A glutamate projecting from a loop marks the site examined here on alpha-ribazole phosphatase from an Armatimonadota bacterium. A nanobody (VHH) was designed against this surface and mutated stepwise. All structures and outcomes were computed, and none was confirmed by experiment.

Target sequence, possibly a single domain of the protein: MVTRLFLVRHGETEWNAAHRIQGQTDVPLNEQGLRQASAVAAYLAAESLTAVYASNLSRARQTAEAIAAVHGLPVHLAPELREVDFGEWEGLDEAAIAARFPEEYRLWREDSLRHRPPGGETIAALRARAAQVYDRVVAAHAGETVALVGHGGSIRALVLHAIGLPLEAYSRLRMRNAAVSLVEIGDRGPVLARFNHTCFLEE

Starting nanobody, numbered sequentially along the chain: QVQLQESGGGLVQPGGSLRLSCAASGFTFSTAGLRWYRQAPGEEREFVAFIHAKRGKTNYADSVKGRFTISRDNGKNTLYLQMNSLKPEDTAVYFCVALGEGLDPSWGQGTQVTVSS

Co-folded model of the target and the binder:
């Protein structure tokens, strides 16, 4: 019996294109993001999905809605799958962060695990809340195939939790917009069978 | 309040058939994803079958594919599992499971199926 979890980062937003920090600010998909969501839905159309979960932020929900529509499934909203809370850095690009928060940005850049954005959350806190949703979904869907749609940070946190990687591996994982990863949980434990997969987006 | 009540379990010989029913109330049945799970003594709960809210789309565990048929009757708010060609390995408590709104599924109390000669 194998449980299969597709982990999907939402499609592109205007703030992705502008390199502005989004965090928990509710930015919707742009036109490219909507096309990416359709491509993800097509890529997953042959999968036997039985449930779709998403962060309640619009960009994740919209991506999940495209996937769910192809399968005739509802989207189950899980706020715990939201992106890391970037606090006062939300809406800013890197130059603005460096100019307005020079010491905080320096410390965070040197060690983003020990430091958090002002008013934001640590990566450890992100992992803890993402892990709770992951564990509930795995327990509820043993032997099923399900999708979880989240963000660059929350999907990376799910991967760390799923395969028992230390928190220090967080910054060594790349997660592109609309990327699809797959965790398979069988008799020998969890396996990351696909990671940061974007081949279906090529046109 | 979500209520799921299974029935139709019992003792049957290998090669025999049973039909399980699950009467449901307390949620919008016609839009819910519905499942059967089973649990043998000393084992974890195991997926058996899923039926989409839209009729005609189903998914089965490999161990039961071709022998079991899941169906739903939205007019009676009832989920069914037709079990044919039963094997001793099918012996378990069978649970009706509904995933409505929210993140946590609702589980029935279970019905015992015993396949032995």
């Amino acid at each position: 019996m194998v449980t299969r979890l597709f982990l999907v980062r939402h499609g592109e937003t205007e703030w992705n294109a502008a390199h502005r920090i989004q965090g928990q600010t509710d930015v919707p998909l742009n036109e490219q993001g909507l096309r990416q969501a359709s491509a993800v839905a097509a890529y997953l159309a042959a999968e036997s999905l039985t449930a779709v979960y998403a962060s309640n932020l619009s960009r994740a929900r919209q991506t999940a809605e495209a996937i769910a529509a192809v399968h005739g499934l509802p989207v189950h909203l899980a706020p715990e799958l939201r992106e890391v809370d970037f606090g006062e850095w939300e809406g800013l690009d890197e130059a603005a962060i460096a100019a307005r928060f020079p010491e905080e940005y320096r410390l965070w850049r040197e060690d983003s695990l020990r430091h958090r954005p002002p008013g934001g959350e640590t990566i450890a806190a992100l992992r803890a809340r993402a892990a709770q949703v992951y564990d509930r979904v795995v327990a509820a869907h043993a032997g099923e195939t399900v999708a979880l749609v989240g963000h660059g940070g929350s999907i990376r946190a799910l991967v760390l939790h799923a395969i028992g990687l230390p928190l220090e591996a967080y910054s060594r994982l790349r997660m592109r917009n609309a990327a699809v990863s797959l965790v398979e949980i069988g008799d020998r434990g969890p396996v990351l069978a696909r990671f940061n997969h974007t081949c279906f987006l090529e046109e | 309040q979500v209520q799921l009540q299974e029935s139709g379990g019992g003792l049957v010989q290998p090669g025999g058939s049973l039909r399980l029913s699950c009467a449901a109330s307390g949620f919008t049945f016609s839009t819910a994803g519905l499942r059967w799970y089973r649990q043998a003594p000393g084992e974890e709960r195991e997926f058996v079958a899923f039926i989409h809210a839209k009729r005609g789309k189903t998914n089965y565990a490999d161990s039961v594919k071709g022998r079991f048929t899941i169906s739903r009757d939205n007019g009676k708010n009832t989920l069914y599992l037709q079990m044919n060609s039963l094997k001793p390995e099918d012996t378990a408590v069978y649970f009706c499971v509904a995933l409505g709104e929210g993140l946590d599924p609702s589980w029935g109390q279970g019905t015992q199926v015993t396949v032995s000669s």

In the starting model, the glutamate, target Glu144, was met by binder Arg35 from CDR1 and by framework residues Tyr37 and Phe47. CDR2 lay against target Thr50, His71 and Leu73, while CDR3 stretched from target His76 and Tyr53 to the helix bearing Arg136 and Ala140. All mutations were in the binder, each made on the best design so far.

D104N replaced a CDR3 aspartate that formed a salt bridge with target Arg136. The mutant scored far below the starting design and could not be placed reliably on the target. Asparagine is nearly the same size but neutral, which suggests that the charge mattered.

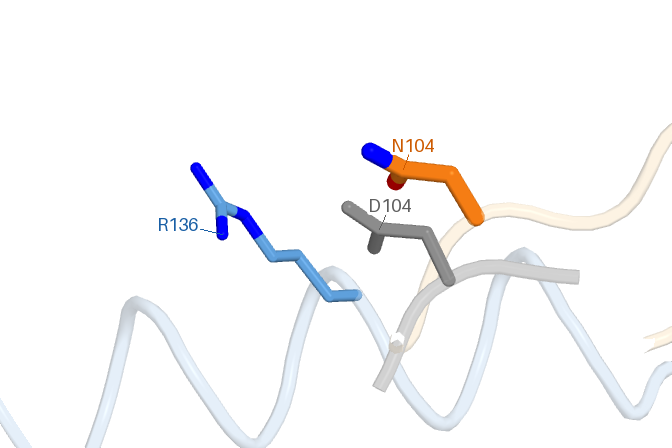
D104N beside target Arg136, with the old side chain in gray, the new one in orange and the target in blue. These views use one predicted model apiece and draw its polar contacts as dashes; only those that persist from model to model count as bonds in the text.

F50L+G102P+P105R altered a CDR2 phenylalanine resting on target Thr50 and Leu73, a CDR3 glycine whose backbone hydrogen-bonded to target His76, and a CDR3 proline against target Ala140. This combination scored far below the start, with no dependable binding mode. Lost aromatic packing or a reshaped CDR3 backbone could each have been responsible.

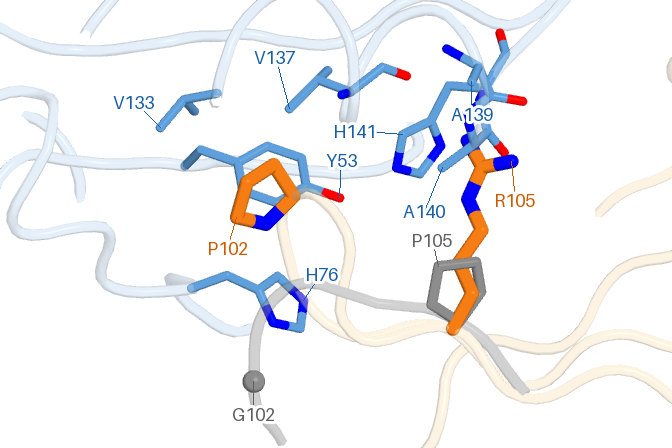
P105R and G102P overlaid on the earlier pose, near target Tyr53, His76 and Ala140.

F50Y added a hydroxyl to the ring that lay on target Thr50 and Leu73. It scored far below the starting design, and the binder's position became uncertain. Burying a polar group at this largely nonpolar contact may have been costly.

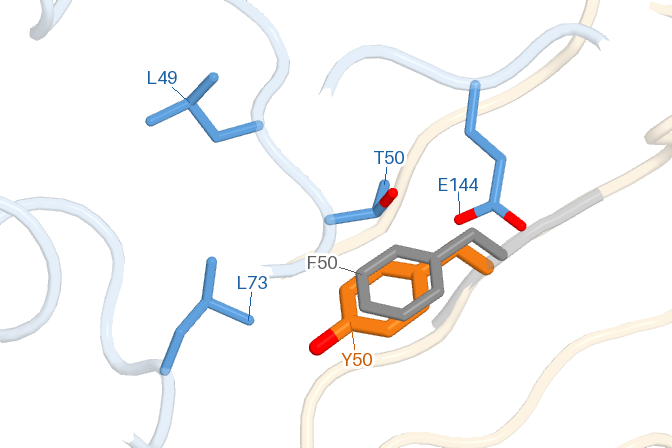
F50Y with target Leu49, Thr50, Leu73 and Glu144.

In R35L+L99T+G102S, the original arginine had paired with target Glu144 and hydrogen-bonded to the backbone of target Thr50, while CDR3 residues Leu99 and Gly102 had contacted target His76. The mutant scored below the start. The nanobody docked differently, with Leu35 on target Ala45, Thr99 grazing that residue and its neighbours, and Ser102 making no lasting contact. Removing several contacts together probably destabilized the original arrangement.

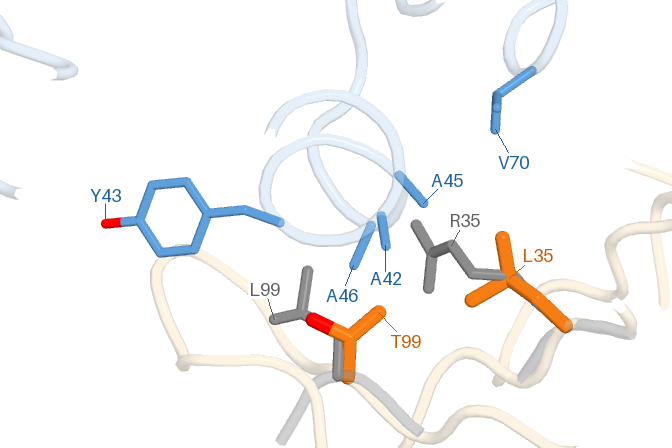
R35L and L99T near target Ala42, Tyr43, Ala45 and Ala46, with the old binder overlaid on the new pose.

G100T gave a branched side chain to a CDR3 glycine whose backbone hydrogen-bonded to target His76. Scoring above the start, it became the best design so far, and Thr100 was carried forward. The threonine only brushed His76, and the backbone bonds from binder positions 100 and 102 both disappeared. These contacts do not explain the gain, although threonine may have restricted the loop to a favorable shape.

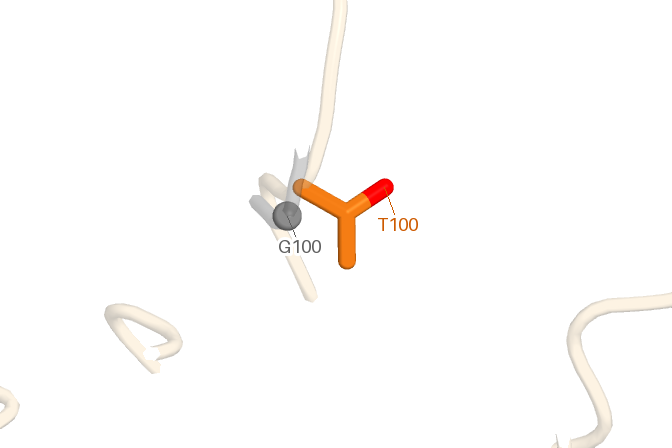
G100T, with no target residue close enough to be drawn.

L99Q put a polar amide in place of the leucine lying against target His76. The result scored far below the G100T design and yielded no trustworthy complex. Glutamine probably supplied too little nonpolar surface to cover the histidine ring.

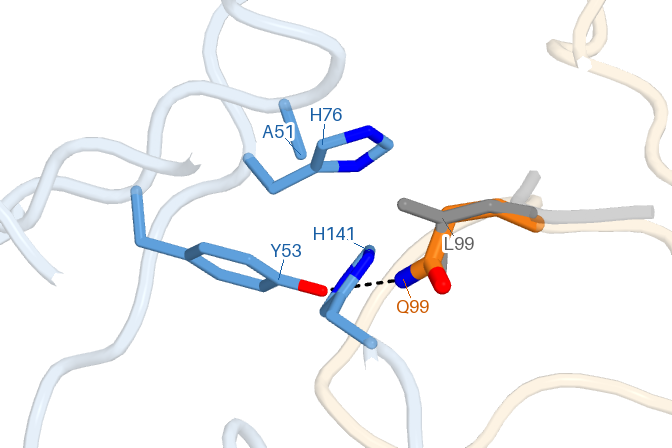
L99Q among target Ala51, Tyr53, His76 and His141.

R35K kept the positive charge of the residue that linked target Glu144 to the backbone of target Thr50. It scored far below the best design so far. Lysine preserved the salt bridge but hydrogen-bonded to target His141 and the Ala140 backbone instead of Thr50, and binder Asn59 lost a hydrogen bond to target Ser48. Charge alone seemed insufficient, perhaps because arginine's broad guanidinium group could reach both original partners at once.

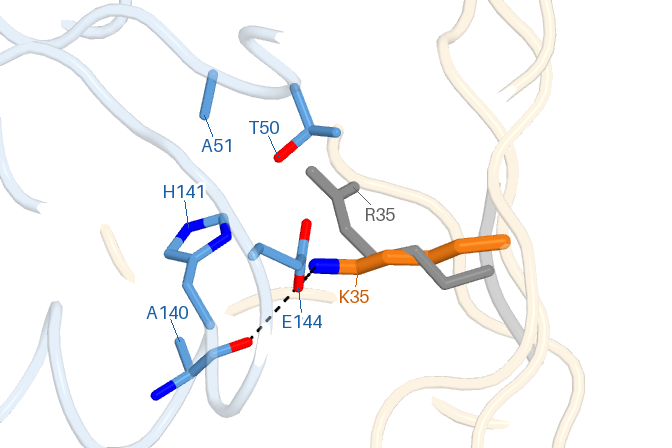
R35K with target Thr50, Ala140, His141 and Glu144.

T100D introduced an acid where threonine had lightly touched target His76, and the mutant scored far below the G100T design. Binder positions 100 and 102 regained their backbone bonds to His76, while binder Leu103 traded contact with target Val133 for Ala78. That shift or the added charge may have been unfavorable, but the contacts give no clear explanation.

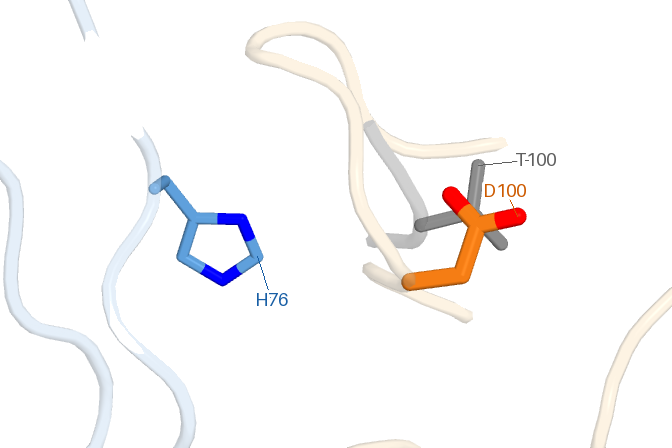
T100D beside target His76.

R35S+N59E+T100N replaced the arginine paired with target Glu144, the CDR2 asparagine contacting target Ser48 and Thr50, and the threonine near target His76. The three together scored far below the best design so far, and no reliable pose emerged. Loss of the arginine is a plausible cause, though the effects could not be separated.

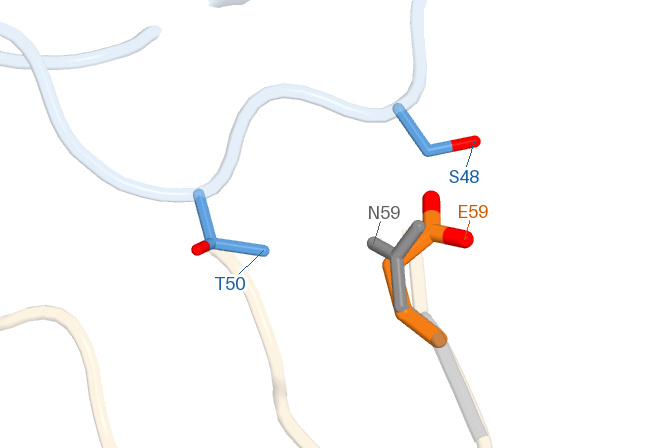
N59E overlaid on the earlier pose, next to target Ser48 and Thr50.

With L99Y, a large aromatic residue took the place of the leucine on target His76. This mutant scored far below the G100T design and had no well-defined position on the target. Taken with the glutamine result, this suggested a preference for a moderately sized, fully nonpolar side chain.

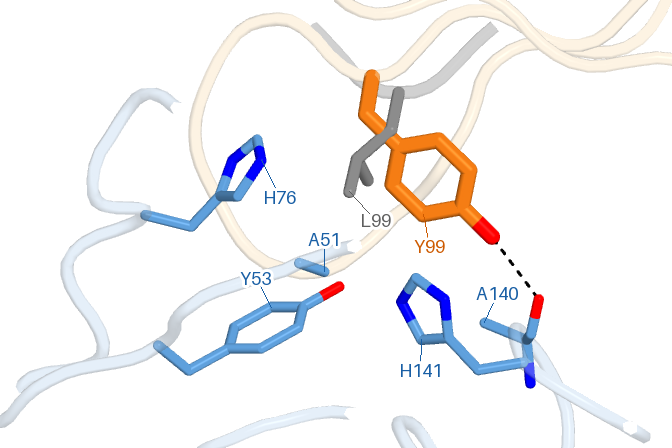
L99Y with target Tyr53, His76, Ala140 and His141.

R35K+F50Y+N59Y changed three residues that touched target Thr50 and also reached target Glu144, Leu73 and Ser48, respectively. It scored far below the best design so far. Lys35 again turned toward target Ala140 and His141, Tyr50 kept its packing and hydrogen-bonded to the target Thr50 backbone, and Tyr59 lay on target Ser48 and Thr50. Tyrosine could therefore fit at binder position 50, but its new bond evidently did not offset two mutations that had each been harmful alone.

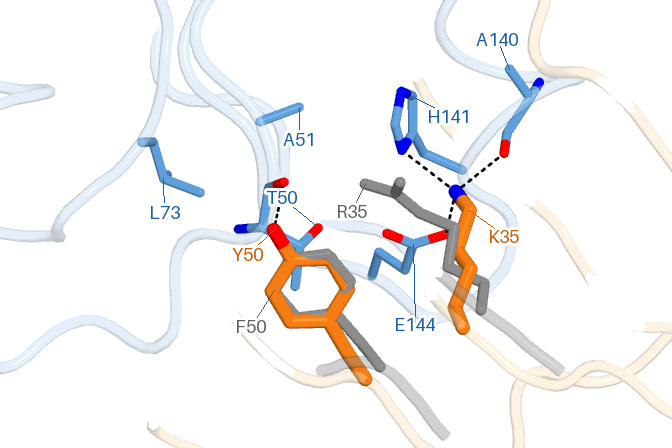
R35K and F50Y near target Thr50, Leu73, His141 and Glu144.

T100G+L103A+D104E restored the glycine near target His76, shortened a leucine nestled against target Tyr53, Val133 and Arg136, and lengthened the aspartate paired with Arg136. The mutant scored far below the G100T design. Both backbone bonds to His76 returned, but Ala103 only skimmed target Tyr53 and Leu77, and Glu104 touched Arg136 without a salt bridge. Reduced packing and a misplaced charge probably added to the cost of reversing G100T.

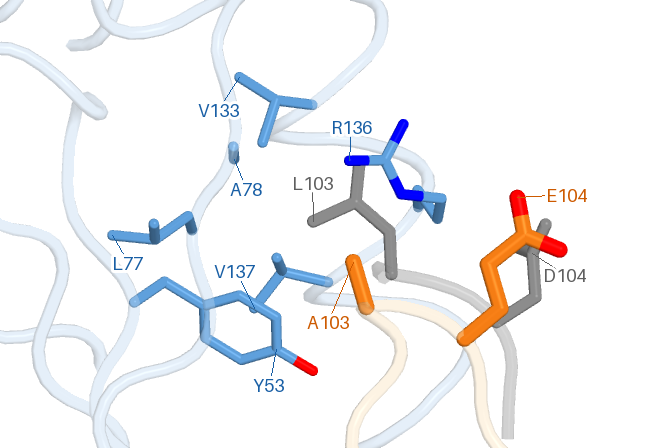
L103A and D104E with target Tyr53, Leu77, Val133 and Arg136.

R35H+N59T+G102Y exchanged the arginine at target Glu144, the asparagine bonded to target Ser48, and a glycine in faint contact with target Tyr53 and His76. It scored far below the best design so far, leaving the docking unresolved. Histidine is shorter than arginine and mostly neutral, and tyrosine may have crowded CDR3, but neither was tested alone.

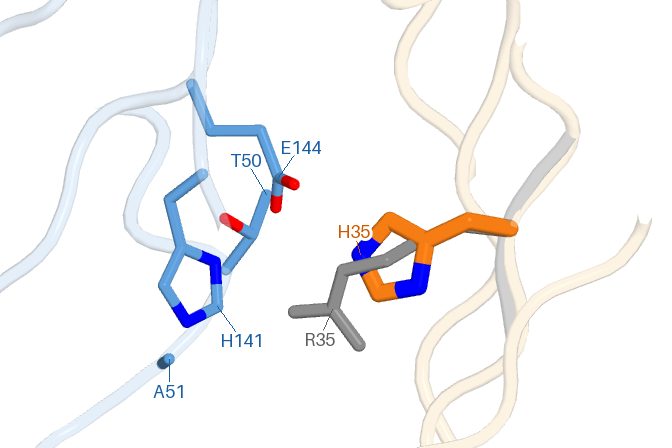
R35H overlaid on the earlier pose, near target Thr50, His141 and Glu144.

N59Y, on its own, replaced the asparagine that hydrogen-bonded to target Ser48 and leaned on target Thr50. It scored about level with the G100T design and was not kept. Tyrosine lay against both residues without the hydrogen bond, suggesting that packing could substitute for it. This also made Tyr59 an unlikely cause of the decline in R35K+F50Y+N59Y.

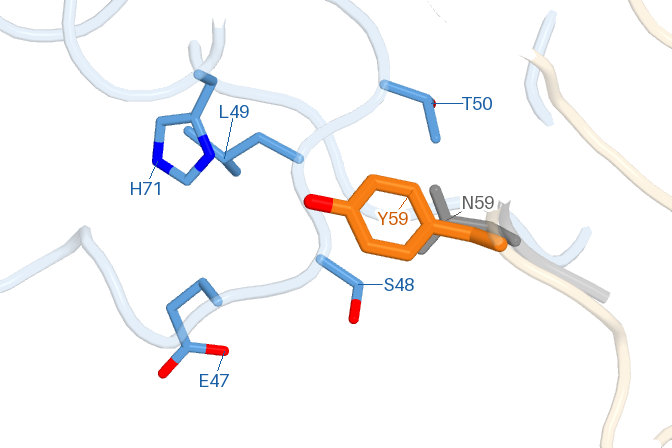
N59Y beside target Glu47, Ser48 and Thr50.

D104F substituted an aromatic ring for the carboxylate paired with target Arg136. The mutant scored far below the best design so far. Phenylalanine rested against the arginine, and binder Asn59 lost its bond to target Ser48. Here, packing apparently could not stand in for a salt bridge.

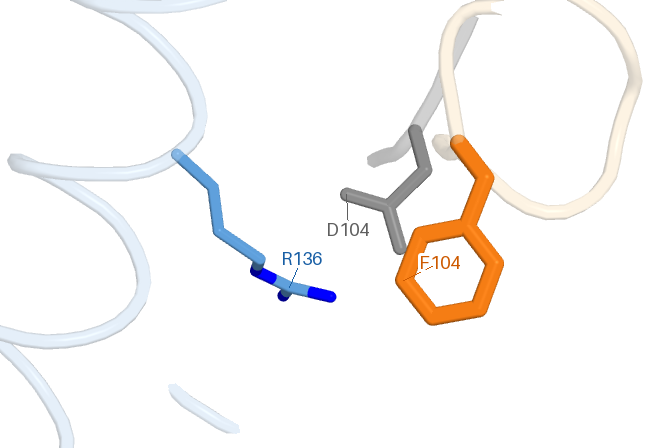
D104F beside target Arg136.

H52E+N59M+L103M changed a CDR2 histidine bonded to the backbone of target His71, the asparagine at target Ser48 and Thr50, and the leucine on target Tyr53, Val133 and Arg136. It scored above the G100T design, and all three mutations were carried forward. Glu52 made only slight contact with target His71, Gly72 and Leu73, Met59 lay on target Ser48, and Met103 added target Ala78 to the leucine's contacts. Elsewhere, binder Arg55 gained a hydrogen bond to the backbone of target Ala69, and binder Gly102 recovered its bond to target His76. Flexible Met103 may have filled its hydrophobic patch more fully, but no single mutation could be credited.

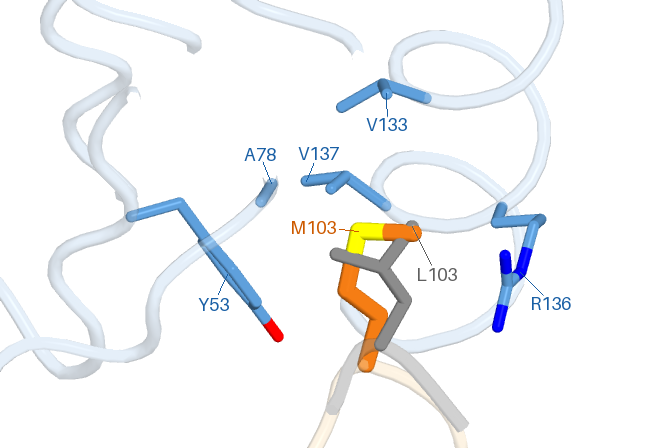
L103M among target Tyr53, Ala78, Val133 and Arg136.

F50R+R55I+L99I replaced the phenylalanine on target Thr50 and Leu73, the CDR2 arginine bonded to the backbones of target Ala69 and Val70, and the leucine on target His76. This mutant scored far below the new best design so far, and no credible complex was predicted. A charge on a nonpolar patch, lost hydrogen bonds and altered branching at position 99 may all have contributed.

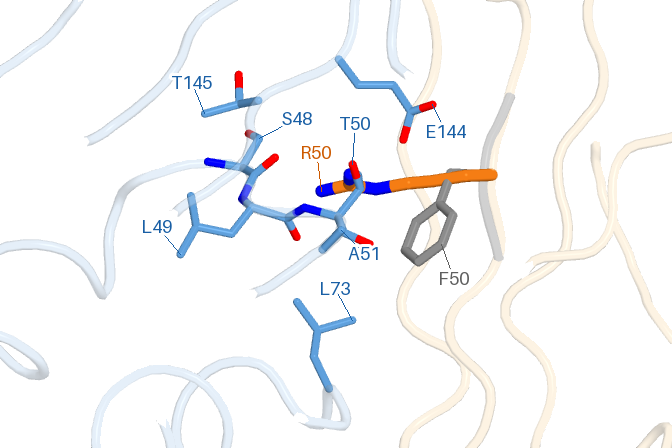
F50R overlaid on the earlier pose, near target Thr50, Leu73 and Glu144.

R35P+F50Y+G102T altered the arginine joining target Glu144 and Thr50, the phenylalanine over target Thr50 and Leu73, and the glycine bonded to target His76. It scored far below the best design so far and lacked a reliable placement. Proline cannot form the salt bridge and may have distorted the backbone, while F50Y had already been unfavorable alone.

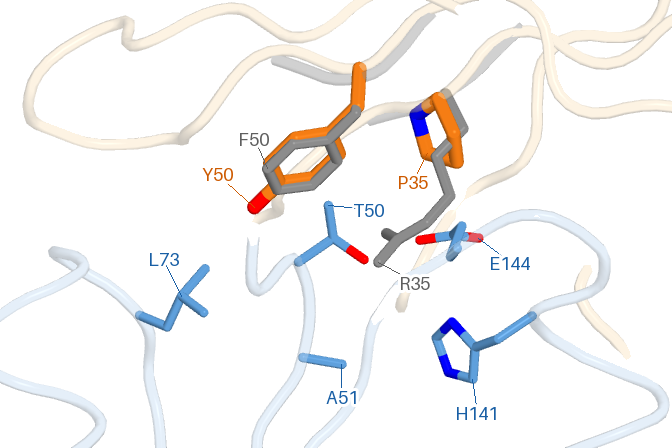
F50Y and R35P overlaid on the earlier pose, with target Thr50, Leu73 and Glu144.

The best design overall was H52E+N59M+G100T+L103M. It scored far above the starting nanobody, and its interface was predicted with confidence.

Final sequence: QVQLQESGGGLVQPGGSLRLSCAASGFTFSTAGLRWYRQAPGEEREFVAFIEAKRGKTMYADSVKGRFTISRDNGKNTLYLQMNSLKPEDTAVYFCVALTEGMDPSWGQGTQVTVSS

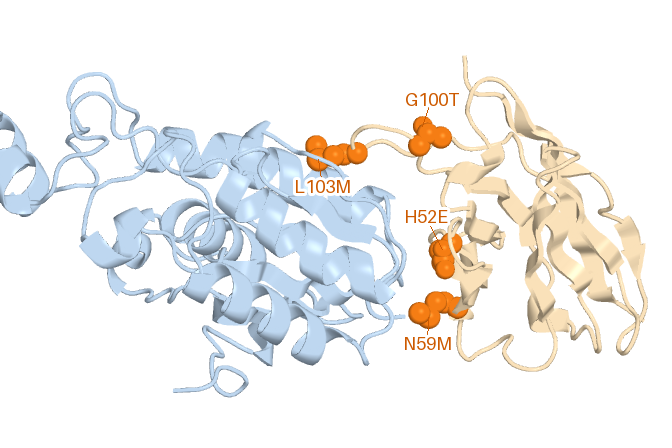
The final complex, with the target in pale blue, the binder in pale orange and the side chains that differ from the start as orange spheres.

Overall, the predictions favored a binder with two precisely placed salt bridges. One used arginine at binder position 35 to engage target Glu144 and the Thr50 backbone, flanked by binder Tyr37 and Phe47, which were never varied. The other used aspartate at position 104 against target Arg136. The preferred packing residues were nonpolar: phenylalanine at 50 on target Thr50 and Leu73, leucine at 99 on target His76, and methionine or leucine at 103 against target Tyr53 and Val133. Threonine was favored over glycine or aspartate at 100, position 59 tolerated larger neutral side chains, and Glu52 was supported only in combination. The predictions argued against replacing either salt-bridging residue, even conservatively, against polar groups at 50 or 99, and against assuming that extra backbone hydrogen bonds to target His76 make a better design.